# Mutating a minibinder against a Polaribacter rhodanese-like protein

The starting design is a 76-residue minibinder with three helices and a long C-terminal loop, set against a rhodanese-like domain-containing protein from Polaribacter.

Target: MKLKSTFSKNKITKFFKIQTYVNAACIGQNADWQISPKELKAKLGEKNLEIIAVLANLKLPFKVQKTIPINQFNAKKIEVDFNKTYVMVCQRGVNSYRAVSKLKKEYPALKVLNLTGGISSYKH

Starting design: SPMMTLFNIVQSAVDMFDNGDPNAEKSVIAKSKAFAKKHGFSKKDEKELIDLLLKILRKLMAAPGNDPHALSDLPD

Predicted starting complex, target first:
Amino acid sequence: MKLKSTFSKNKITKFFKIQTYVNAACIGQNADWQISPKELKAKLGEKNLEIIAVLANLKLPFKVQKTIPINQFNAKKIEVDFNKTYVMVCQRGVNSYRAVSKLKKEYPALKVLNLTGGISSYKH
Amino acid sequence: SPMMTLFNIVQSAVDMFDNGDPNAEKSVIAKSKAFAKKHGFSKKDEKELIDLLLKILRKLMAAPGNDPHALSDLPD
């Protein structure tokens, strides 16, 4: 331990592990509004699939039809097609879930899903 | 608590990253230096703190937001 004794590496690491676990348990995302990376990979190329990124400059392993940064995202102004399935993506799946929530509130019958864990989960 | 202060330094940077702000690592470095000075860290211990918090930040930025085990491979 080379840090000050009150703030040893092991104590800091333990604290962060606990707090990260607690934060993940409190996210509270609706399972019915999720699509897994495996499920999305299986659907890539489908005619009625539209993928929207809600983070600019996102490095993406697949093509997206639109990019609408979350700070500019307004569900009331999105022209939607009820024959399409929409998949919202961001880096870690936090802001894209918020976009799904906004779209579900505005258009309850819309088929819209969040890529669970975002692009970070897609690499696994 | 001082531990929660460290946690919030890193979590605010994760929020910056999620919103597309490119300065997440710079934010951790600046706030960690202020923390180290407040708590009387040597320059060596300040560097070790910064290196640890950046390592944690990079793991969180690379992990899914719902992953409770994003830091599980860190030694403790």
């Amino acid at each position: 331990m080379k840090l000050k004794s009150t703030f040893s590496k092991n104590k800091i690491t333990k604290f962060f592990k606990i707090q990260t676990y607690v934060n993940a348990a409190c996210i509270g995302q609706n399972a019915d509004w999720q699509i897994s990376p495996k499920e999305l990979k299986a659907k890539l190329g489908e005619k009625n699939l539209e993928i929207i990124a809600v983070l600019a400059n996102l490095k993406l392993p697949f093509k997206v039809q639109k990019t609408i940064p979350i700070n500019q995202f307004n569900a009331k102004k999105i022209e939607v097609d009820f024959n399409k399935t929409y998949v919202m993506v961001c880096q870690r799946g936090v802001n894209s879930y918020r976009a799904v929530s906004k779209l579900k509130k505005e258009y309850p019958a819309l088929k819209v899903l969040n890529l669970t864990g975002g692009i970070s989960s897609y690499k696994h | 608590s001082p531990m929660m202060t460290l946690f919030n330094i890193v979590q605010s940077a994760v929020d910056m990253f999620d919103n597309g702000d490119p300065n997440a690592e710079k934010s951790v470095i600046a706030k960690s230096k202020a923390f180290a000075k407040k708590h009387g860290f040597s320059k060596k211990d300040e560097k070790e703190l910064i290196d640890l918090l950046l390592k944690i930040l990079r793991k969180l930025m690379a992990a899914p937001g719902n992953d409770p085990h994003a830091l599980s491979d860190l030694p403790d």

Binder helices 1 and 3 cover a hydrophobic patch formed by target Phe7, Ile12, Phe15 and Phe16. The end of helix 1 and the loop after helix 3 meet target Arg92, while the binder's tail reaches target Lys17. All structures and binding outcomes here are computed predictions, not measurements.

Each mutant is built on and compared with the parent sequence, the best design so far. Residues belong to the binder unless marked as the target's.

## p.Pro2Leu

The p.Pro2Leu mutant is level with the parent sequence by the score and is not kept. At the start of helix 1, leucine rests on target Phe7 just as proline does, gaining no new partner. Elsewhere, His39 loses target Phe7 and Glu48 loses target Leu3, at no evident net cost.

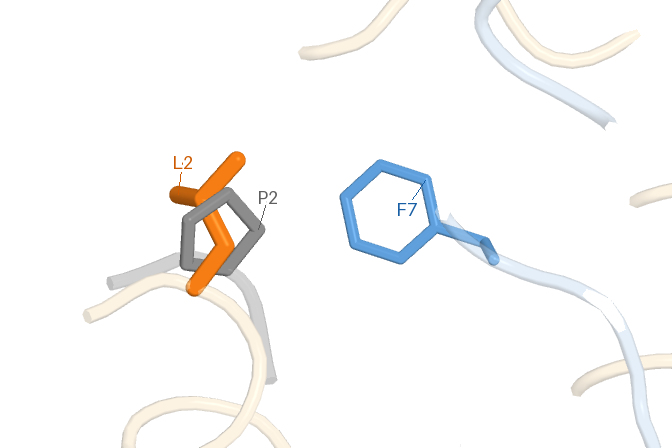
The p.Pro2Leu site beside target Phe7, with the old side chain gray, the new one orange and target residues blue. In every panel, a dashed line is a polar contact in that particular model; the text follows the consensus of the predictions, so the two can differ.

## p.Glu48Gly and p.Ile56Met

Together, p.Glu48Gly and p.Ile56Met give a mutant that is superior by the score. In helix 3, Gly48 gives up glutamate's contact with target Leu3, while Met56 keeps target Phe16 and adds target Ile12 and Thr13. The longer, flexible methionine may fill this patch better, though neither mutation is tested alone. Both enter the parent sequence.

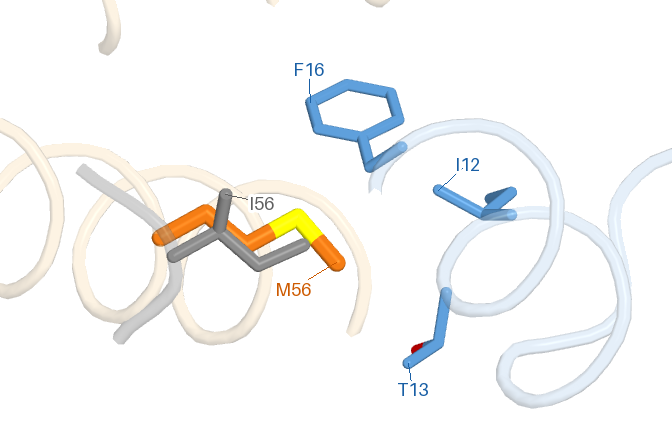
The p.Ile56Met site with target Ile12, Thr13 and Phe16.

## p.Asp45Glu and p.Leu60Met

By the score, p.Asp45Glu with p.Leu60Met is inferior, and both helix 3 mutations are dropped. Position 45 trades a salt bridge to target Lys4 for packing on target Leu3. Position 60 loses its backbone hydrogen bond to target Arg92 and only grazes the surface. Either lost polar contact could be responsible.

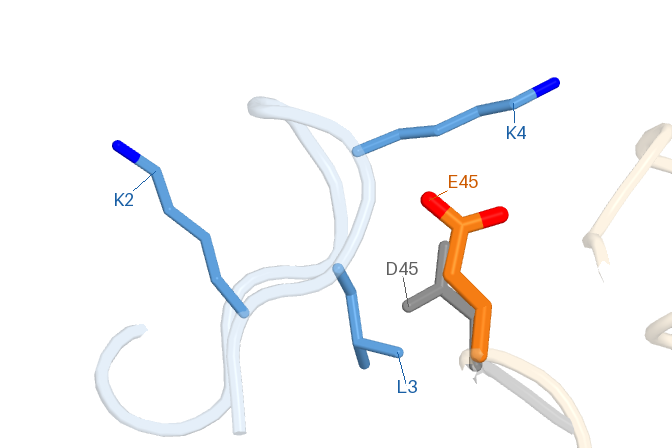
The p.Asp45Glu site with target Lys2, Leu3 and Lys4.

## p.Leu60Met and p.Pro75Asp

Pairing p.Leu60Met with p.Pro75Asp leaves the score about the same, so the parent sequence stands. Here Met60 retains the backbone bond to target Arg92 and lies against target Thr20. In the tail, Asp75 skims target Asn10 and Thr13 as proline does. Methionine thus seems tolerable at position 60, which casts suspicion on Glu45 in the previous mutant.

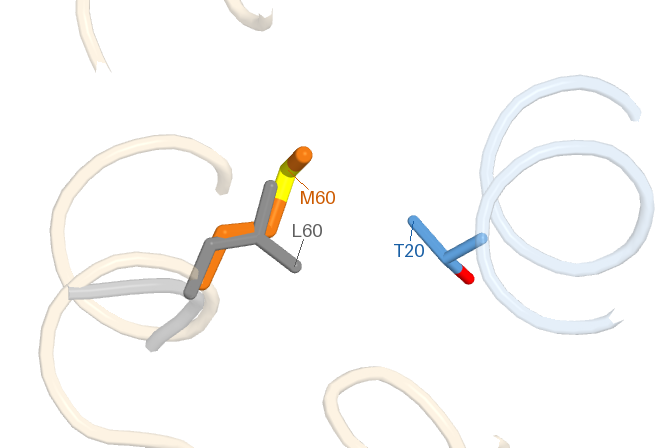
The p.Leu60Met site with target Thr20.

## p.Met3Phe and p.Asp18Val

The mutant carrying p.Met3Phe and p.Asp18Val is far inferior by the score and is discarded. It cannot be placed reliably on the target. In the parent's helix 1, Met3 nestles among target Phe7, Lys11, Ile12 and Phe15, and Asp18 forms a salt bridge with target Arg92. A rigid ring may crowd the first site, and valine cannot supply the charge at the second.

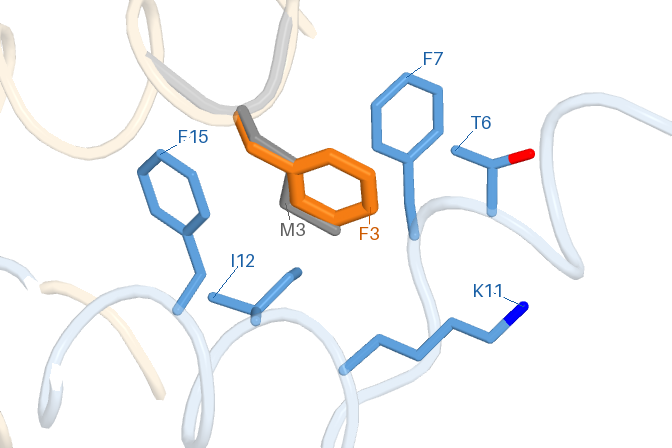
The p.Met3Phe mutation laid onto the parent's pose, with target Thr6, Phe7, Lys11, Ile12 and Phe15.

## p.Phe41Tyr and p.Asp67Ile

Combining p.Phe41Tyr and p.Asp67Ile proves greatly inferior by the score, and neither loop mutation is kept. Tyr41 holds target Phe7 and adds target Ser5, while Ile67 replaces a marginal aspartate contact with packing on target Ala24 and Arg92. Meanwhile, Phe17 leaves target Gln91 and Arg92. This mix of gains and losses does not clearly explain the drop.

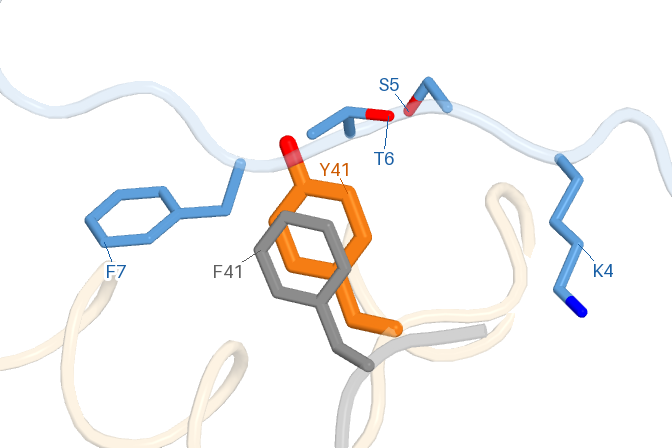
The p.Phe41Tyr site with target Lys4, Ser5, Thr6 and Phe7.

## p.Pro2Leu and p.Met56Tyr

With p.Pro2Leu and p.Met56Tyr, the design is inferior by the score, so the parent sequence remains. Position 2 shifts from target Phe7 to target Leu3. Tyr56 keeps methionine's partners and adds hydrogen bonding to target Thr13. Since p.Pro2Leu alone is neutral in the starting design, the bulky tyrosine is the likelier cause, despite its extra bonds.

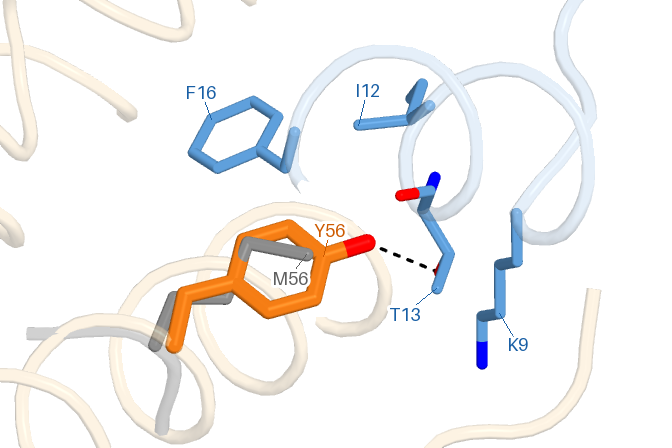
The p.Met56Tyr site with target Lys9, Ile12, Thr13 and Phe16.

## p.Ser42Asp

On its own, p.Ser42Asp is far inferior by the score and is dropped. Serine, in the loop before helix 3, brushes target Lys4, whereas aspartate has no lasting contact. Far away, Ala62 and Pro64 lose target Ser120, and Ala63 loses target Arg92. An altered turn may shift how the whole binder sits.

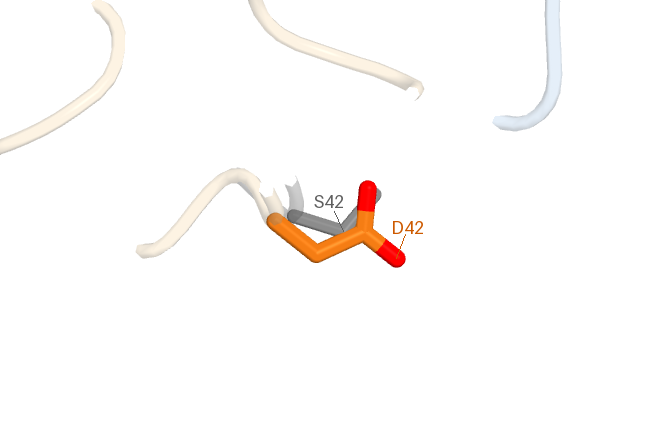
The p.Ser42Asp site, with the parent laid onto the new pose and no target residue near enough to draw.

## p.Pro64Ser

The score marks p.Pro64Ser as much inferior, so proline stays. In the loop after helix 3, Pro64 sits against target Gly117, Ser120 and Ser121, and serine holds none of them. The ring probably provides both a packing surface and a stiff backbone, which a small polar residue cannot replace.

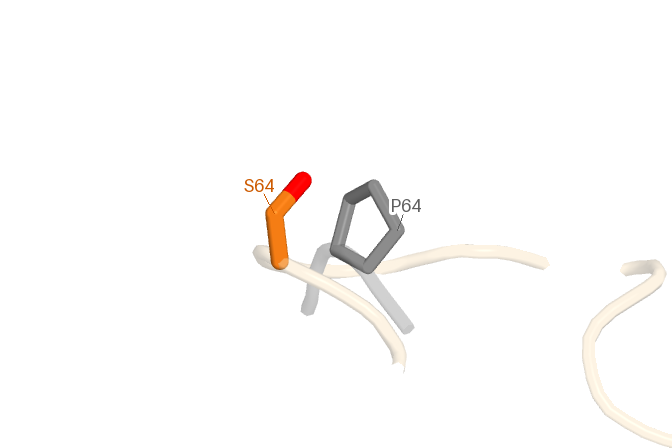
The p.Pro64Ser site, with the parent laid onto the new pose and no target residue in drawing range.

## p.Asp67Glu and p.Ala70Gly

The p.Asp67Glu and p.Ala70Gly mutant is inferior by a wide margin in the score and is set aside. Both original loop residues lightly touch target Thr20, and neither replacement keeps a stable contact. Such faint contacts hardly explain the result, though added flexibility may unsettle the loop.

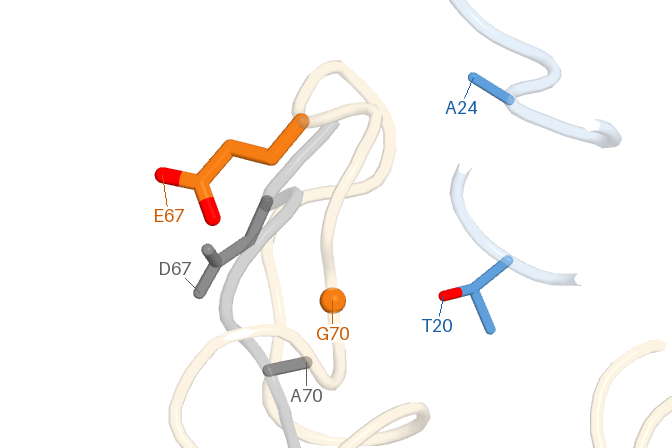
The p.Asp67Glu and p.Ala70Gly sites with target Thr20 and Ala24.

## p.Leu74Tyr and p.Asp76Glu

Introducing p.Leu74Tyr and p.Asp76Glu makes the design inferior by the score, and the parent's tail is retained. Leu74 lies on target Thr13 and makes a backbone hydrogen bond to target Lys17, with which Asp76 forms a salt bridge. Both replacements merely graze that lysine. Keeping the negative charge is apparently not enough when the tail's shape changes.

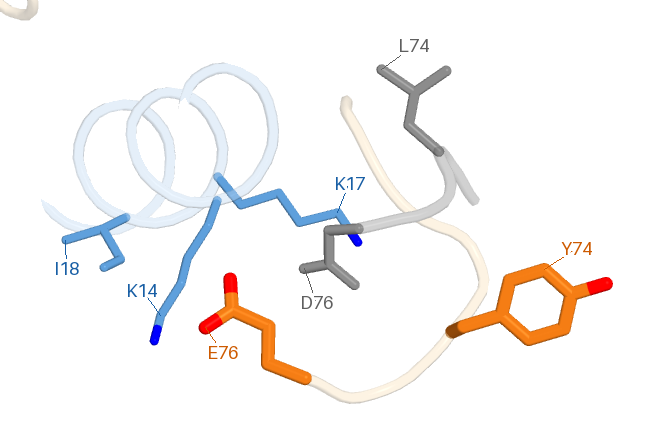
The p.Leu74Tyr and p.Asp76Glu sites, with the parent laid onto the new pose, near target Lys14, Lys17 and Ile18.

## p.Leu6Lys and p.Ala62Ser

A mutant with p.Leu6Lys and p.Ala62Ser comes out far inferior by the score and is rejected. Its position on the target is uncertain. In the parent, Leu6 of helix 1 presses on target Ile12 and Phe16, and Ala62 of helix 3 has a backbone hydrogen bond to target Ser120. Burying a charge in the hydrophobic patch is a plausible cause, though serine may contribute.

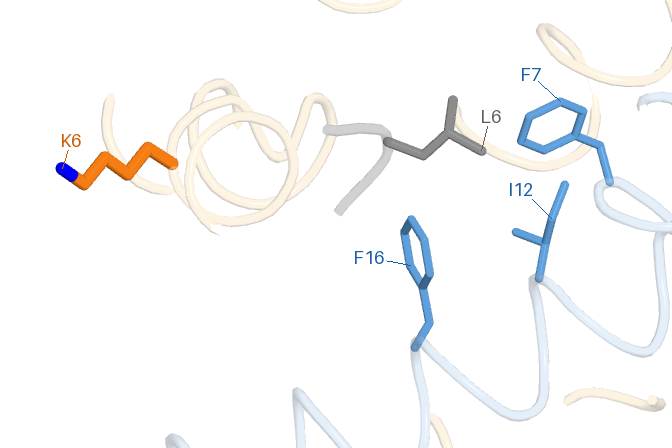
The p.Leu6Lys mutation laid onto the parent's pose, with target Phe7, Ile12 and Phe16.

## p.Leu6Ser and p.Phe7Leu

By the score, p.Leu6Ser plus p.Phe7Leu is greatly inferior, and neither carries forward. Ser6 keeps target Phe16 but loses target Ile12, while Leu7 still meets target Phe15, Phe16 and Gln19. Leu53 also parts from target Phe16. The smaller helix 1 side chains probably leave the hydrophobic patch underfilled.

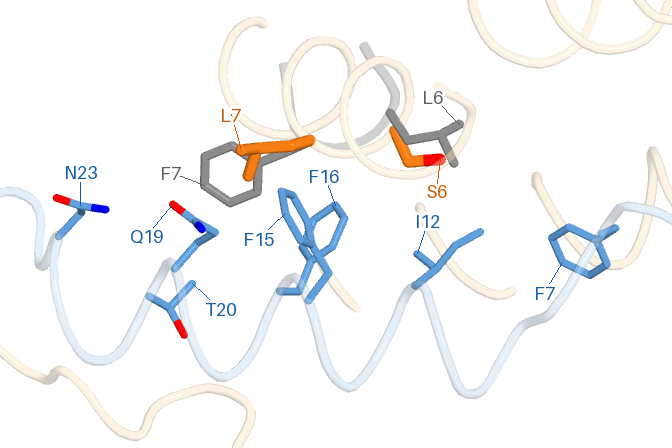
The p.Leu6Ser and p.Phe7Leu sites with target residues including Ile12, Phe15, Phe16 and Gln19.

## p.Val10Met and p.Gly65Leu

The pair p.Val10Met and p.Gly65Leu is far inferior by the score, leaving the parent sequence in place. No dependable binding arrangement emerges. In the parent, Val10 of helix 1 touches target Phe16, and loop residue Gly65 bonds backbone to backbone with target Arg92. Extra bulk could disturb either site.

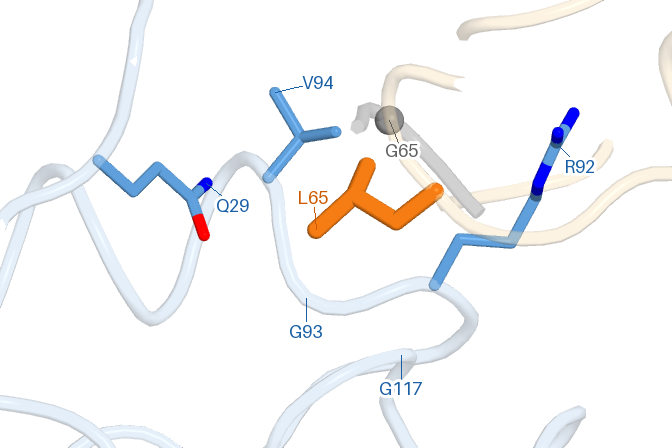
The p.Gly65Leu site with target Gln29, Arg92, Gly93, Val94 and Gly117.

## p.Ala63Asp

The single mutation p.Ala63Asp is much inferior by the score and is not adopted. This loop position keeps its backbone hydrogen bond to target Arg92, but Phe17 and Asp18 stop packing on that arginine as Val14 moves in. The new charge may disturb the loop, although the contacts offer no clear explanation.

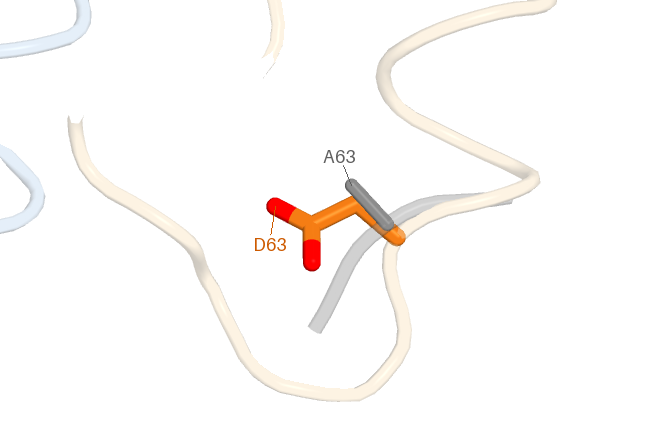
The p.Ala63Asp site, with the parent laid onto the new pose and no target residue close enough to show.

## p.Met61Trp

The single mutation p.Met61Trp is superior by the score and joins the parent sequence. Near the end of helix 3, methionine only skims target Gln91, Arg92 and Ser120, whereas tryptophan settles against target Leu55, Gln91 and Arg92. Its broad ring likely suits the leucine and the aliphatic stems of the polar residues. Phe17 and Asp18 again give up packing here, so that loss need not be harmful, perhaps because tryptophan covers the site.

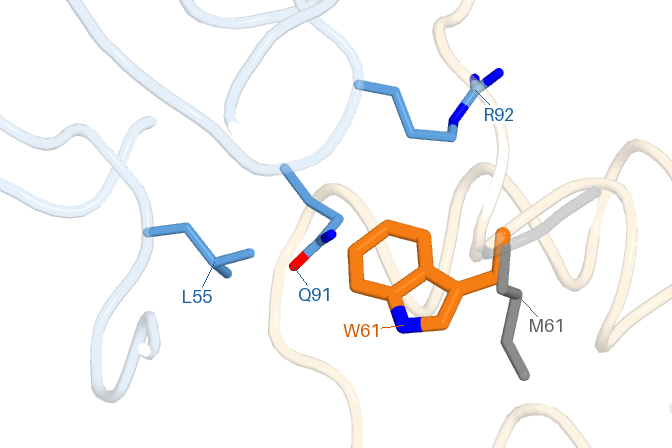
The p.Met61Trp site with target Leu55, Gln91 and Arg92.

## p.Leu60Tyr and p.Leu74Tyr

Against the new parent sequence, p.Leu60Tyr with p.Leu74Tyr is far inferior by the score and is dropped. Tyr60 turns a glancing contact with target Thr20 into packing and a hydrogen bond. However, Tyr74 lets go of target Thr13 and Lys17, and Asp76 loses its salt bridge. Both mutants containing Tyr74 loosen the tail, which implicates it without isolating it.

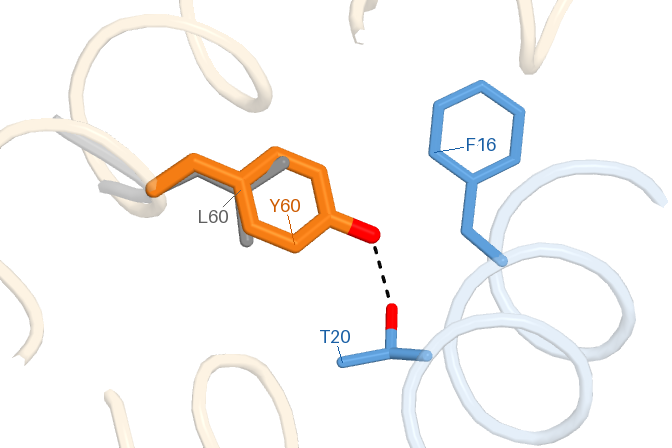
The p.Leu60Tyr site with target Phe16 and Thr20.

## p.Asp45Val and p.Gly65Tyr

The score rates p.Asp45Val with p.Gly65Tyr inferior, and neither is kept. Tyr65 preserves the backbone bond to target Arg92 and adds packing on target Ile27, Arg92 and Val94. Position 45 moves from target Leu3 to target Met1, while His39 and Phe41 lose target Lys4. Those losses, or strain from replacing a loop glycine, may outweigh the added packing.

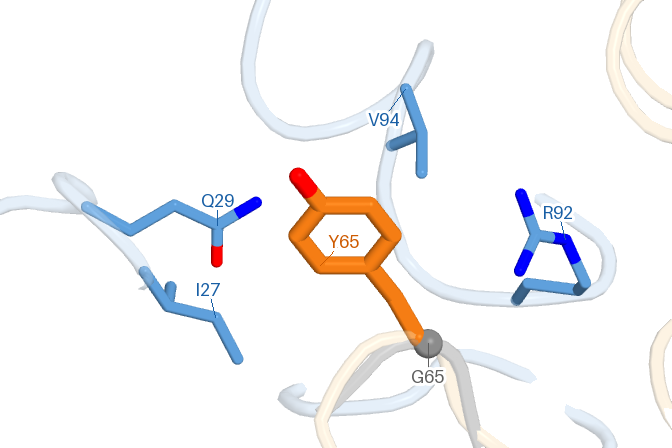
The p.Gly65Tyr site with target Ile27, Gln29, Arg92 and Val94.

## p.Gly20Asp

With p.Gly20Asp, the mutant is greatly inferior by the score, so glycine stays. Just after helix 1, aspartate makes fuller contact with target Leu55, but neighbouring Asn19 loses its hydrogen bond to target Asn95, and His39 and Phe41 lose target Lys4. A carboxylate is a poor partner for leucine, and the turn may also need glycine's freedom.

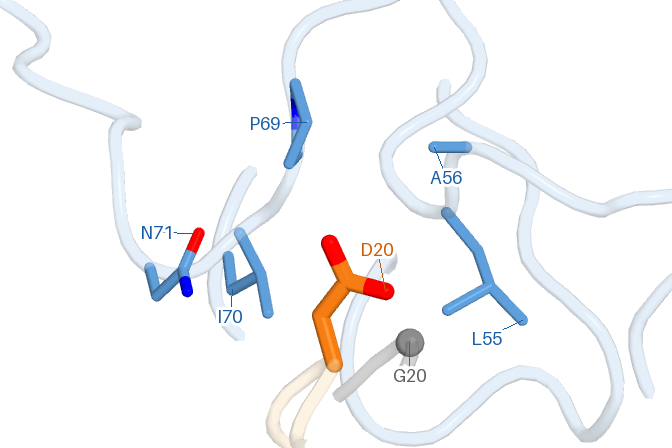
The p.Gly20Asp site with target Leu55, Ala56, Pro69, Ile70 and Asn71.

## The design with p.Glu48Gly, p.Ile56Met and p.Met61Trp

The best design overall carries these three mutations. It is far superior to the start by the score, and its interface is predicted with confidence.

Final design: SPMMTLFNIVQSAVDMFDNGDPNAEKSVIAKSKAFAKKHGFSKKDEKGLIDLLLKMLRKLWAAPGNDPHALSDLPD

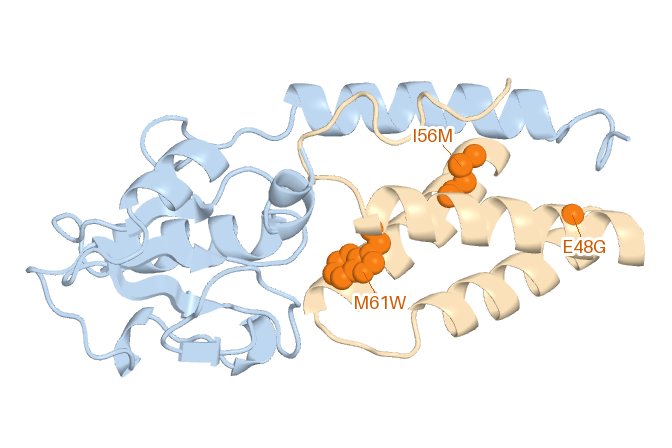
The final complex, with the target pale blue, the binder pale orange and side chains that differ from the start as orange spheres.

## What this target wants from a binder

The predictions favor hydrophobic cover over target Phe7, Ile12, Phe15 and Phe16, supplied by binder Met3, Leu6, Phe7, Val10, Leu52 and Leu53. A flexible methionine at position 56, introduced alongside Gly48, extends that cover. Mutants that bring charge, smaller side chains or new aromatic rings to this patch fare worse, although each carries a second mutation.

Around target Leu55, Gln91 and Arg92, the predictions favor a broad aromatic side chain at binder position 61. Nearby, acidic Asp18 pairs with target Arg92 and polar Asn19 bonds to target Asn95. Pro64 fits against target Gly117, Ser120 and Ser121, while aliphatic Leu74 and acidic Asp76 hold the tail at target Thr13 and Lys17.

The predictions argue against aspartate at binder positions 20, 42 and 63, serine at 64 and, less certainly, tyrosine at 74 or bulk at 65. Loop residues that scarcely meet the target can still matter greatly, and extra contacts alone do not ensure stronger predicted binding.